Target, the ribosomal processing cysteine protease Prp from Treponema sp.: MITVSLVLTQDGCFVSVSAKGHALQGSPGTDVVCAAVSVLIRTTLAVLDHGGRVLQVETAGRGTLDIKVTACKESDLPLLRYAGLFLHRGIAGVAAEYPASVEMREQRVTNSSIKVLEE

Starting binder, a 91-residue minibinder: EEEEEEEEEEEEEEEEEDFTSVDREELREFRRLARRILRRLQRAARELEEEEDSEERGPFRRLLRTFRRNVRRVLRRGTFYDLDDLADLLQ

Co-folded model of the target and the binder:
């Protein structure tokens, strides 16, 4: 089972995503879900890792992938909203297809969880 | 009527069906899943275009293009990324 925890602001801006669990132990037959979740999260990282955003990426835990935004410019907020929508809809799609293999948890936090840099 | 050129495709006994057969089946399943996910995301993109009469749609389309590229990379490589594979994150 892979647990995906998606954190958004009240306005829907992406704050963090973590994916953890053991979808497999070297068995190729159980990797499809892990692959789909990984591609979705890697896509988000690749897009957010441009333009001076402050991202923290942790993969030290076994079978875990964590992406977190700690600061952004105000002009980045629309991208963070779209990233939030992208991950929410994408991960929900995986969970709908493989409900025994993926559980998505969503959490909303205050907008101050991301420090908006002015000037 | 010969629409099928019986091009010798019984059971391809050239395959030892080690991990290669299993990997091909999983790649097909992954491709199908990715296509369904993409349709969900494309529907979301169309809904945004109807709701947003503005120019803010570029970032979502960039996410979609990047998603397609990453899916194609998986299919071409023939291997799945692990959740903690740092090599691809450091590109």
């Amino acid at each position: 089972m892979i647990t995906v925890s998606l954190v958004l602001t009240q306005d829907g801006c992406f704050v963090s995503v973590s994916a953890k669990g053991h979808a497999l132990q070297g068995s190729p037959g159980t990797d499809v879900v892990c692959a789909a979740v990984s591609v979705l999260i890697r896509t988000t990282l690749a897009v957010l890792d441009h333009g001076g955003r402050v991202l923290q990426v942790e993969t030290a835990g076994r079978g875990t992938l964590d992406i977190k935004v700690t600061a952004c410019k105000e002009s980045d907020l629309p991208l963070l909203r779209y990233a939030g929508l992208f991950l929410h809809r994408g991960i929900a799609g995986v969970a709908a297809e493989y409900p025994a293999s993926v559980e998505m948890r969503e959490q909303r936090v205050t907008n101050s969880s991301i420090k908006v840099l002015e000037e | 009527e010969e629409e099928e050129e019986e091009e010798e495709e019984e059971e391809e006994e050239e395959e030892e069906e080690d991990f290669t057969s299993v990997d091909r089946e999983e790649l097909r399943e992954f491709r199908r899943l990715a296509r369904r996910i993409l349709r969900r995301l494309q529907r979301a993109a169309r809904e945004l275009e109807e709701e947003e009469d503005s120019e803010e749609r570029g970032p979502f389309r960039r996410l979609l293009r990047t998603f397609r590229r990453n899916v194609r990379r998986v299919l071409r490589r023939g291997t799945f990324y692990d959740l903690d594979d740092l090599a691809d994150l450091l590109q």

The site is largely helical, spanning target Asp31 to His50 and Pro78 to Tyr98. The binder covers it with helices 1 and 2 and a C-terminal loop, which also reaches target Ala19 and Gly63. All structures and outcomes below come from computational prediction, and none has been confirmed by experiment.

## Design 1

F60I/R62L/F80I probably leaves recognition of the target intact, according to the model. In helix 2, Ile60 keeps target Tyr82 but loses Leu85 and Phe86, while Leu62 takes over the arginine's packing on target Val47. Loop residue Ile80 loses target Val32. New contacts from binder Leu86 and Leu90 may compensate. The starting binder remains the current lead.

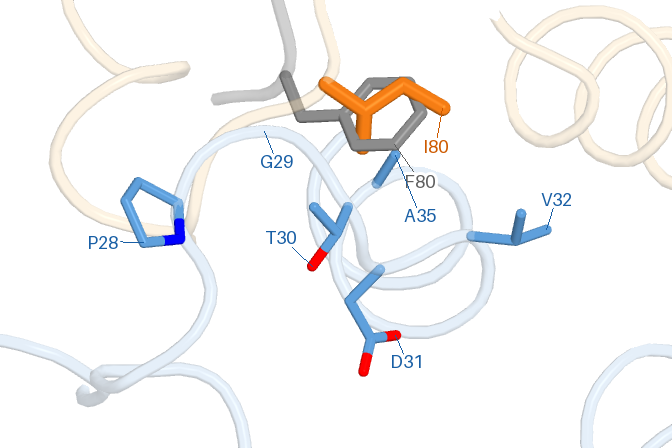
F80I near target Asp31, Val32 and Ala35, with the old side chain gray, the new one orange and target residues blue. In every panel, a dashed line is a polar contact in that particular model; the text follows the consensus of the predictions, so the two can differ.

## Design 2

E29W/L33M/N70T probably makes no real difference to computed affinity. In helix 1, Trp29 preserves the hydrogen bond to target Tyr98, and Met33 exchanges target Glu97 for Val32 and Val33. In helix 2, Thr70 trades a hydrogen bond to target Thr43 for packing on Val39 and Arg42. These exchanges may cancel, and the lead stands.

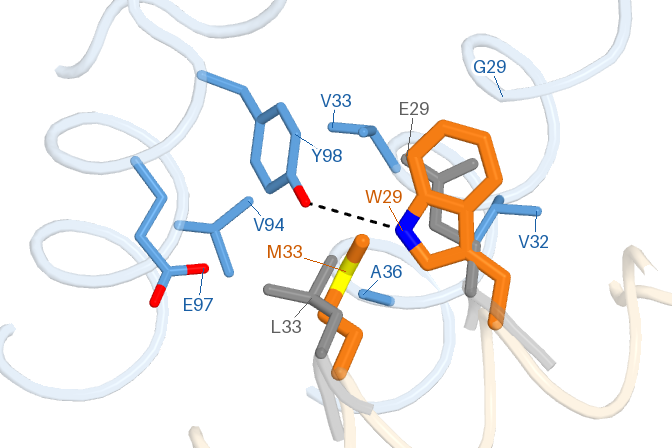
L33M and E29W near target Val32, Val33 and Tyr98.

## Design 3

In the E26Y/R36Y/I37S/F80R variant, predicted recognition is far poorer. In helix 1, Tyr26 removes a like-charge pairing with target Asp31, but Tyr36 forfeits the Glu97 salt bridge and Ser37 leaves Val94. Arg80 pairs with target Asp31 instead of packing on Val32 and Ala35. Lost nonpolar contact plausibly outweighs the new electrostatics.

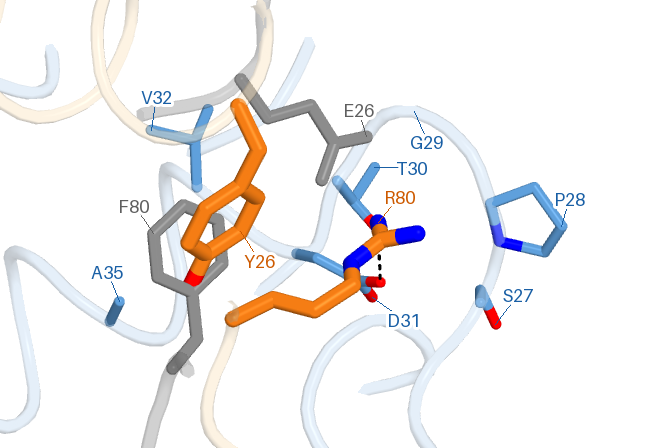
E26Y and F80R near target Asp31, Val32 and Ala35.

## Design 4

E26S/E29V/F30Y/L41K, all in helix 1, gives a large predicted affinity loss. No reliable pose emerges, so explanations are tentative. Lys41 would bring positive charge to target Phe86 and Arg89, Tyr30 would add a hydroxyl near target Ala35 and Ala36, and Val29 cannot make the side-chain hydrogen bond to target Tyr98.

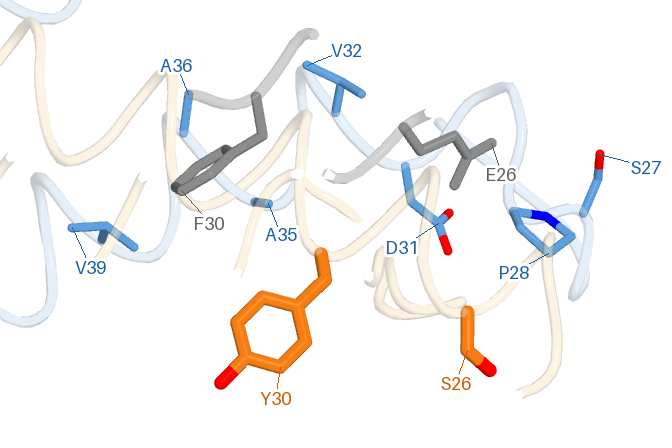
F30Y and E26S, laid onto the earlier pose, near target Asp31, Ala35 and Ala36.

## Design 5

With A44L/F60H/D82A, modelled affinity is neither raised nor lowered relative to the current lead. Leu44 in helix 1 reaches target Leu85 and Phe86, the residues that His60 gives up, so one helix may be covering for the other. Loop position 82 only grazes the target in either form.

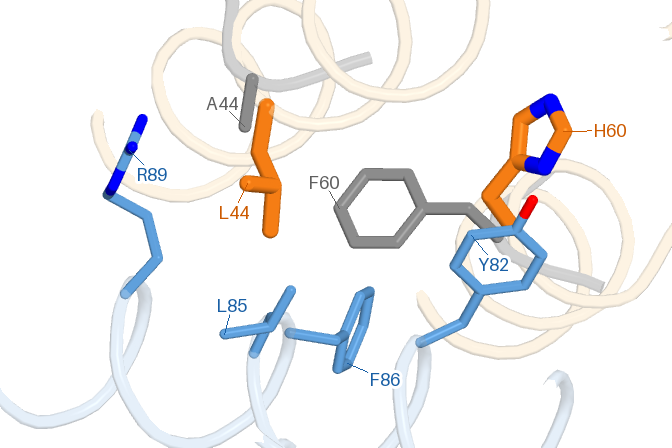
A44L and F60H near target Tyr82, Leu85, Phe86 and Arg89.

## Design 6

E47S/F67I/F80Y/L86M is expected to weaken the interaction greatly. The complex cannot be modelled with confidence. Ser47 removes the helix 1 salt bridge to target Arg89, and Ile67 shrinks the helix 2 side chain that covered target Val39, Leu40 and Phe86. Either could contribute, whereas binder Leu86 had no steady contact to lose.

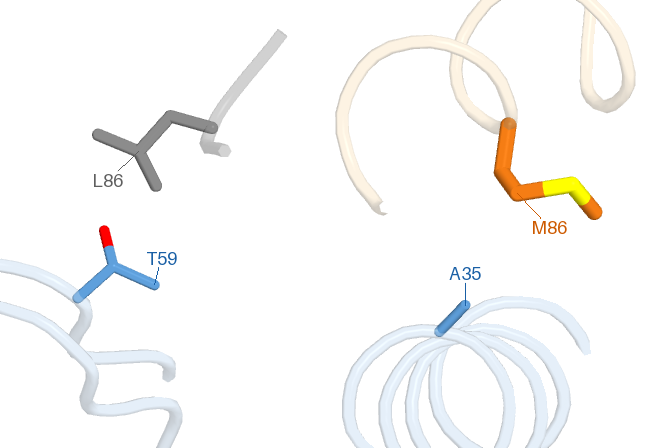
L86M, laid onto the earlier pose, with target Ala35 and Thr59.

## Design 7

The model suggests that L63F/F80Y/D88G preserves recognition. Phe63 in helix 2 extends the leucine's footprint to target Thr44, Leu79 and Ala83 without evident benefit, and Gly88 stays off the interface. Tyr80 retains target Asp31 and Ala35, so it is unlikely to explain design 6 alone.

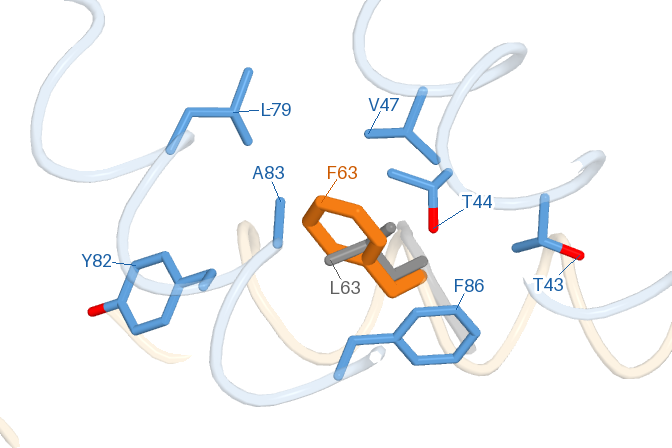
L63F among target Val47, Leu79, Tyr82 and Phe86.

## Design 8

For R40S/V74P/F80I/L86K, the likely result is a loss in predicted affinity. Ser40 in helix 1 replaces packing on target Gly93 with a backbone hydrogen bond to Arg89. Ile80 keeps the phenylalanine's partners, and Lys86 merely brushes target Leu65. Pro74 may distort helix 2, since proline lacks a backbone NH.

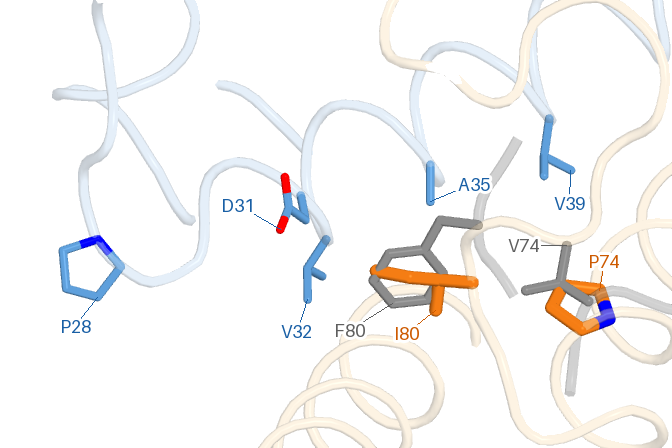
F80I and V74P with target Val32, Ala35 and Val39.

## Design 9

In the R36N/D84L/L89E variant, computed recognition is intact. Asn36 replaces the salt bridge to target Glu97 with a hydrogen bond. In the loop, Leu84 swaps a hydrogen bond to target Gly63 for packing on Thr59, while Glu89 forms a salt bridge with target Arg42. These positions appear adaptable.

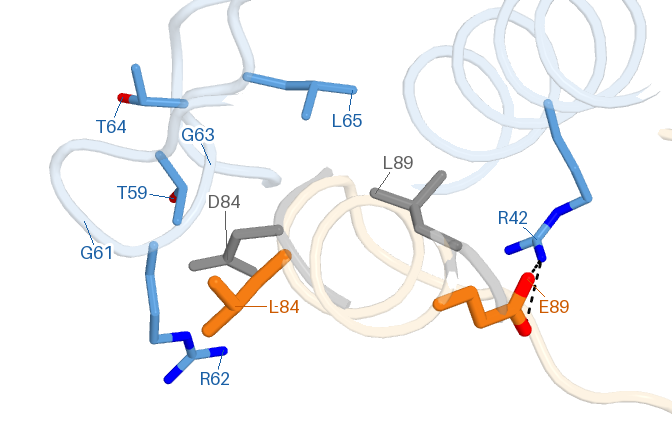
D84L and L89E near target Arg42, Thr59 and Gly63.

## Design 10

D23E/E29A/E52A/Y81P gives predicted parity with the current lead. Helix 1 positions 23 and 52 have no steady contacts, and Ala29 loses the hydrogen bond to target Tyr98, which seems dispensable. Loop residue Pro81 sits on target Ala35 and Ser38, whereas the tyrosine lay against Arg42.

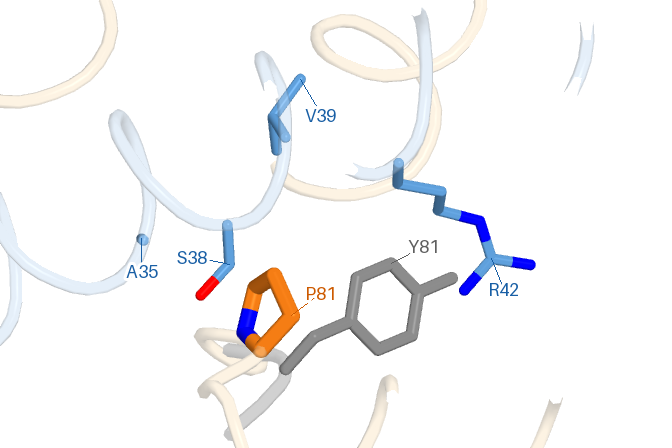
Y81P with target Ala35, Ser38 and Arg42.

## Design 11

With E26S/R36A/I37L, modelled affinity stays level. Ser26 removes the charge near target Asp31, and Ala36 drops the Glu97 salt bridge, again at no net cost. Unlike the earlier serine, Leu37 maintains nonpolar contact with target Val94, and it also reaches Gly93.

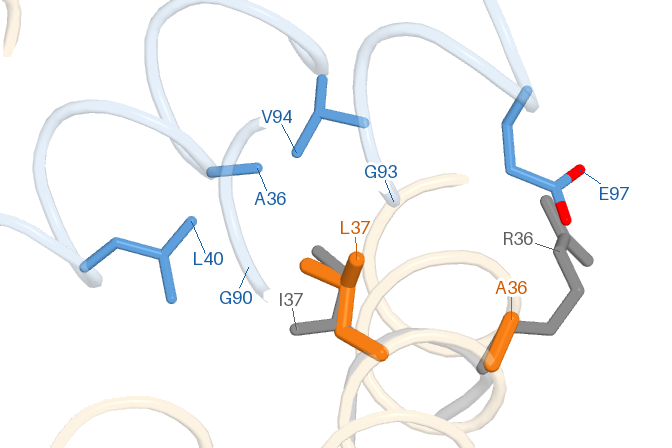
I37L and R36A near target Gly93, Val94 and Glu97.

## Design 12

L41F/Y81P/L86E is expected to strengthen the interaction, and it becomes the current lead. Phe41 keeps target Phe86 and exchanges Arg89 for Tyr82, placing a ring against an aromatic patch. Pro81 again meets target Ala35 and Ser38, while Glu86 only grazes Thr59. Because Y81P brought no net gain in design 10, Phe41 is a plausible but unproven contributor.

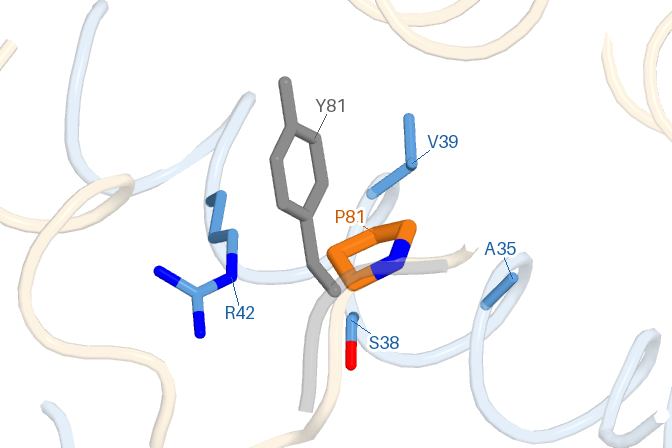
Y81P beside target Ala35, Ser38 and Val39.

## Design 13

Per the model, T66W/N70W/F80E/L83T probably impairs recognition severely. No dependable pose results. The tryptophans may crowd helix 2 against target Thr43, Glu80 would face like-charged target Asp31, and Thr83 shortens the loop leucine that reached target Ala19 and Lys20.

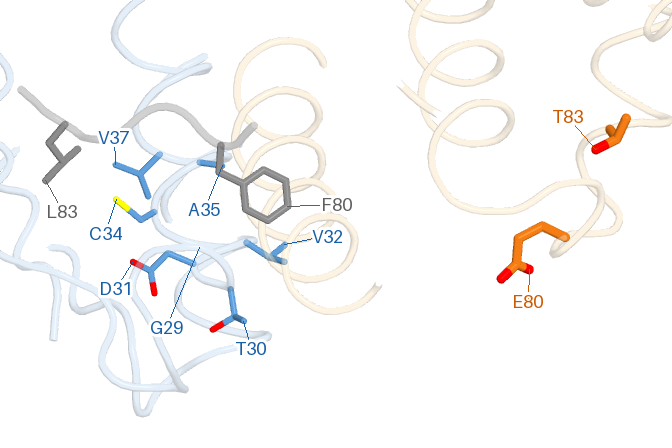
L83T and F80E, laid onto the earlier pose, near target Asp31, Cys34 and Ala35.

## Design 14

F41Y/L63E/L83R/L89K points to a large loss in computed affinity. The pose shifts. Although Tyr41 hydrogen-bonds to the target backbone at Phe86 and Gly90, Glu63 puts a charge against nonpolar target Val47, Ala83 and Phe86, which is probably costly. Arg83 abandons the site around target Ala19, and Lys89 loses target Arg42.

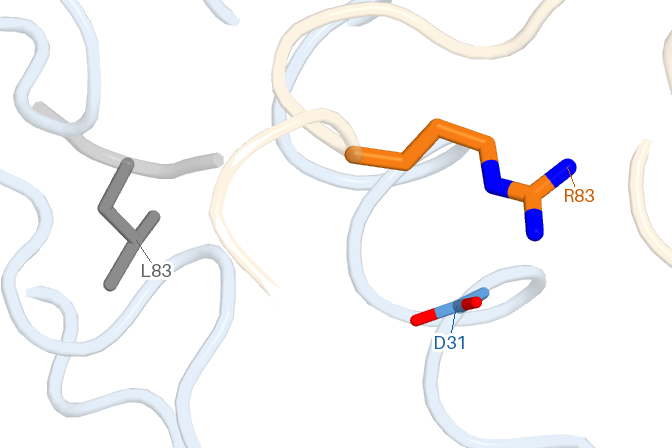
L83R near target Asp31, with the old binder laid onto the new pose.

## Design 15

In the E25R/N70F/F80L/L89F variant, predicted recognition is better, making it the current lead. Phe70 replaces the hydrogen bond to target Thr43 with packing on Arg42, Thr43 and Ala46, and Phe89 adds target Val39 to its Arg42 contact. Leu80 retains target Asp31, Val32 and Ala35, while Arg25 makes no steady contact. Aromatic packing around target Arg42 may explain the gain, though no mutation is isolated.

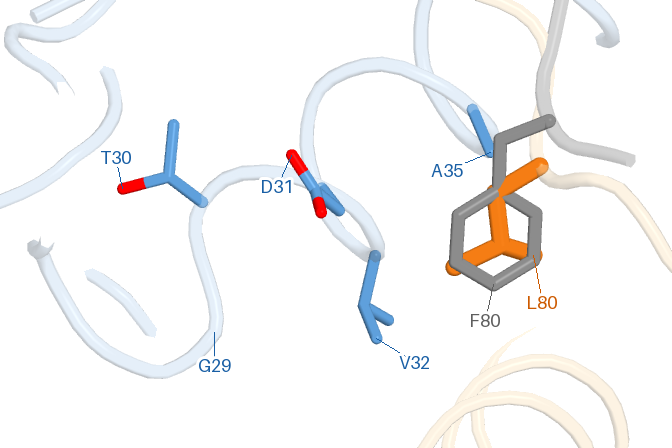
F80L against target Asp31, Val32 and Ala35.

## Design 16

E56A/R62T/L80V gives a predicted affinity loss. Ala56, in the loop between the helices, moves from target Pro78 to Tyr82. Thr62 lacks the arginine's hydrogen bond to the target Val47 backbone, and Val80 misses target Val32. Loop hydrogen bonds to target Ser38 and Gly63 also disappear, suggesting a distributed cost.

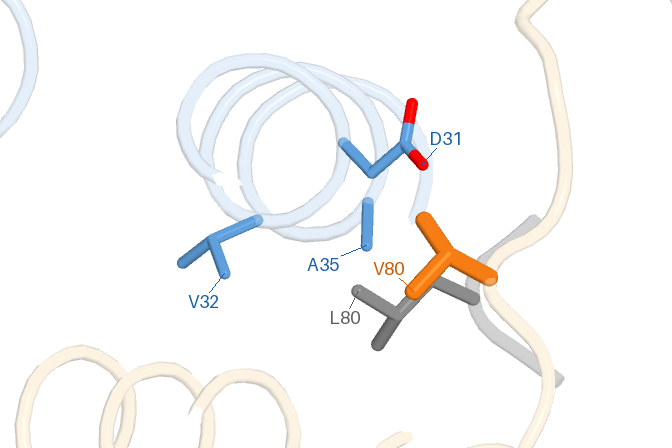
L80V near target Asp31, Val32 and Ala35.

## Design 17

With E29K/E52D/E56D/F89L, modelled affinity falls below that of the current lead. Asp52 keeps a salt bridge to target Arg81, but Lys29 loses the Tyr98 hydrogen bond and Asp56 leaves Pro78. Leu89 no longer packs on target Val39 or Arg42, consistent with a useful role for the phenylalanine.

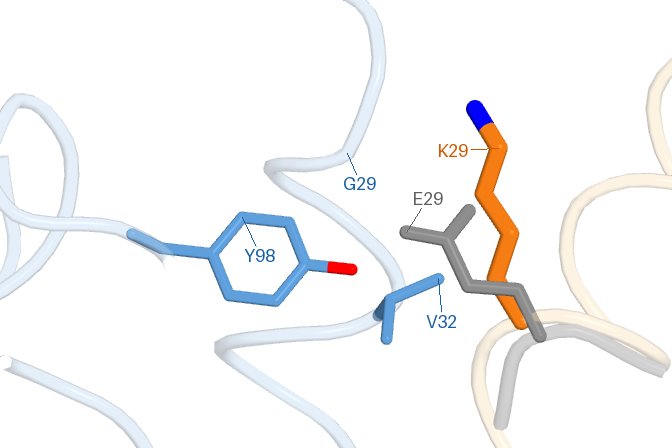
E29K near target Gly29, Val32 and Tyr98.

## Design 18

L33D/R40E/L83F/D85P is expected to weaken the interaction sharply. Asp33 gives up target Ala36 and Val94 and sits near like-charged Glu97, while Glu40 loses the salt bridge to that residue. This charge mismatch probably outweighs the broader packing of Phe83, which reaches target Ile2 and Val37, and of Pro85 on target Thr59.

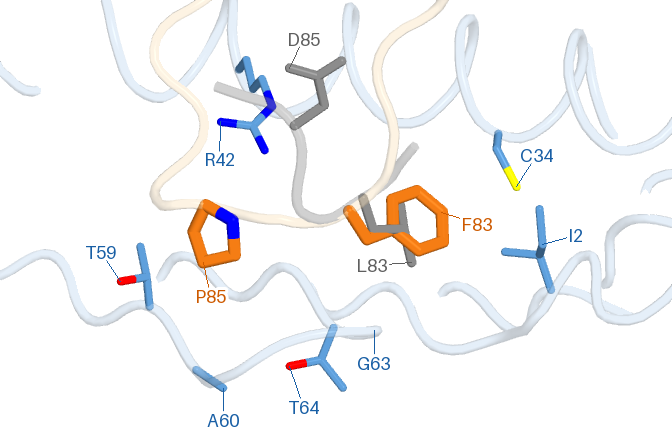
L83F and D85P near target Ile2, Cys34, Thr59 and Gly63.

## Final design and target preferences

Design 15 is the best overall. It carries E25R/L41F/N70F/F80L/Y81P/L86E/L89F and is predicted, with a confidently modelled interface, to bind far better than the starting binder.

Final sequence: EEEEEEEEEEEEEEEEEDFTSVDRRELREFRRLARRILRRFQRAARELEEEEDSEERGPFRRLLRTFRRFVRRVLRRGTLPDLDDEADFLQ

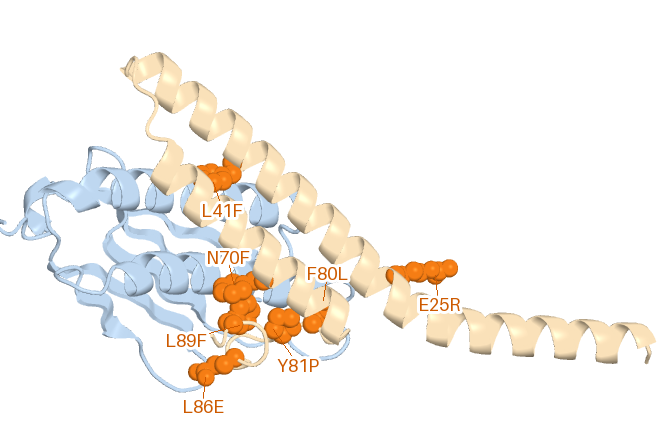
The final complex, with the target pale blue, the binder pale orange and side chains that differ from the start as orange spheres.

Although every mutation is tested in combination, the predictions favor a largely nonpolar interface. Binder Phe41, Leu63 and Phe67 cover the patch around target Phe86, while binder Phe30, Leu33 and Ile37 cover target Ala36, Leu40 and Val94. Phenylalanines at binder positions 70 and 89 suit the surface around target Arg42. In the binder loop, the predictions favor Leu80 against target Val32 and Ala35, and retaining Leu83 near target Ala19.

At the edges, binder Arg40 and Glu47 complement target Glu97 and Arg89, while binder positions 29, 36 and 60 tolerate varied side chains. The predictions argue against charges at binder positions 33, 41, 63, 80 and 83, acidic groups facing target Glu97, and proline within helix 2 at position 74.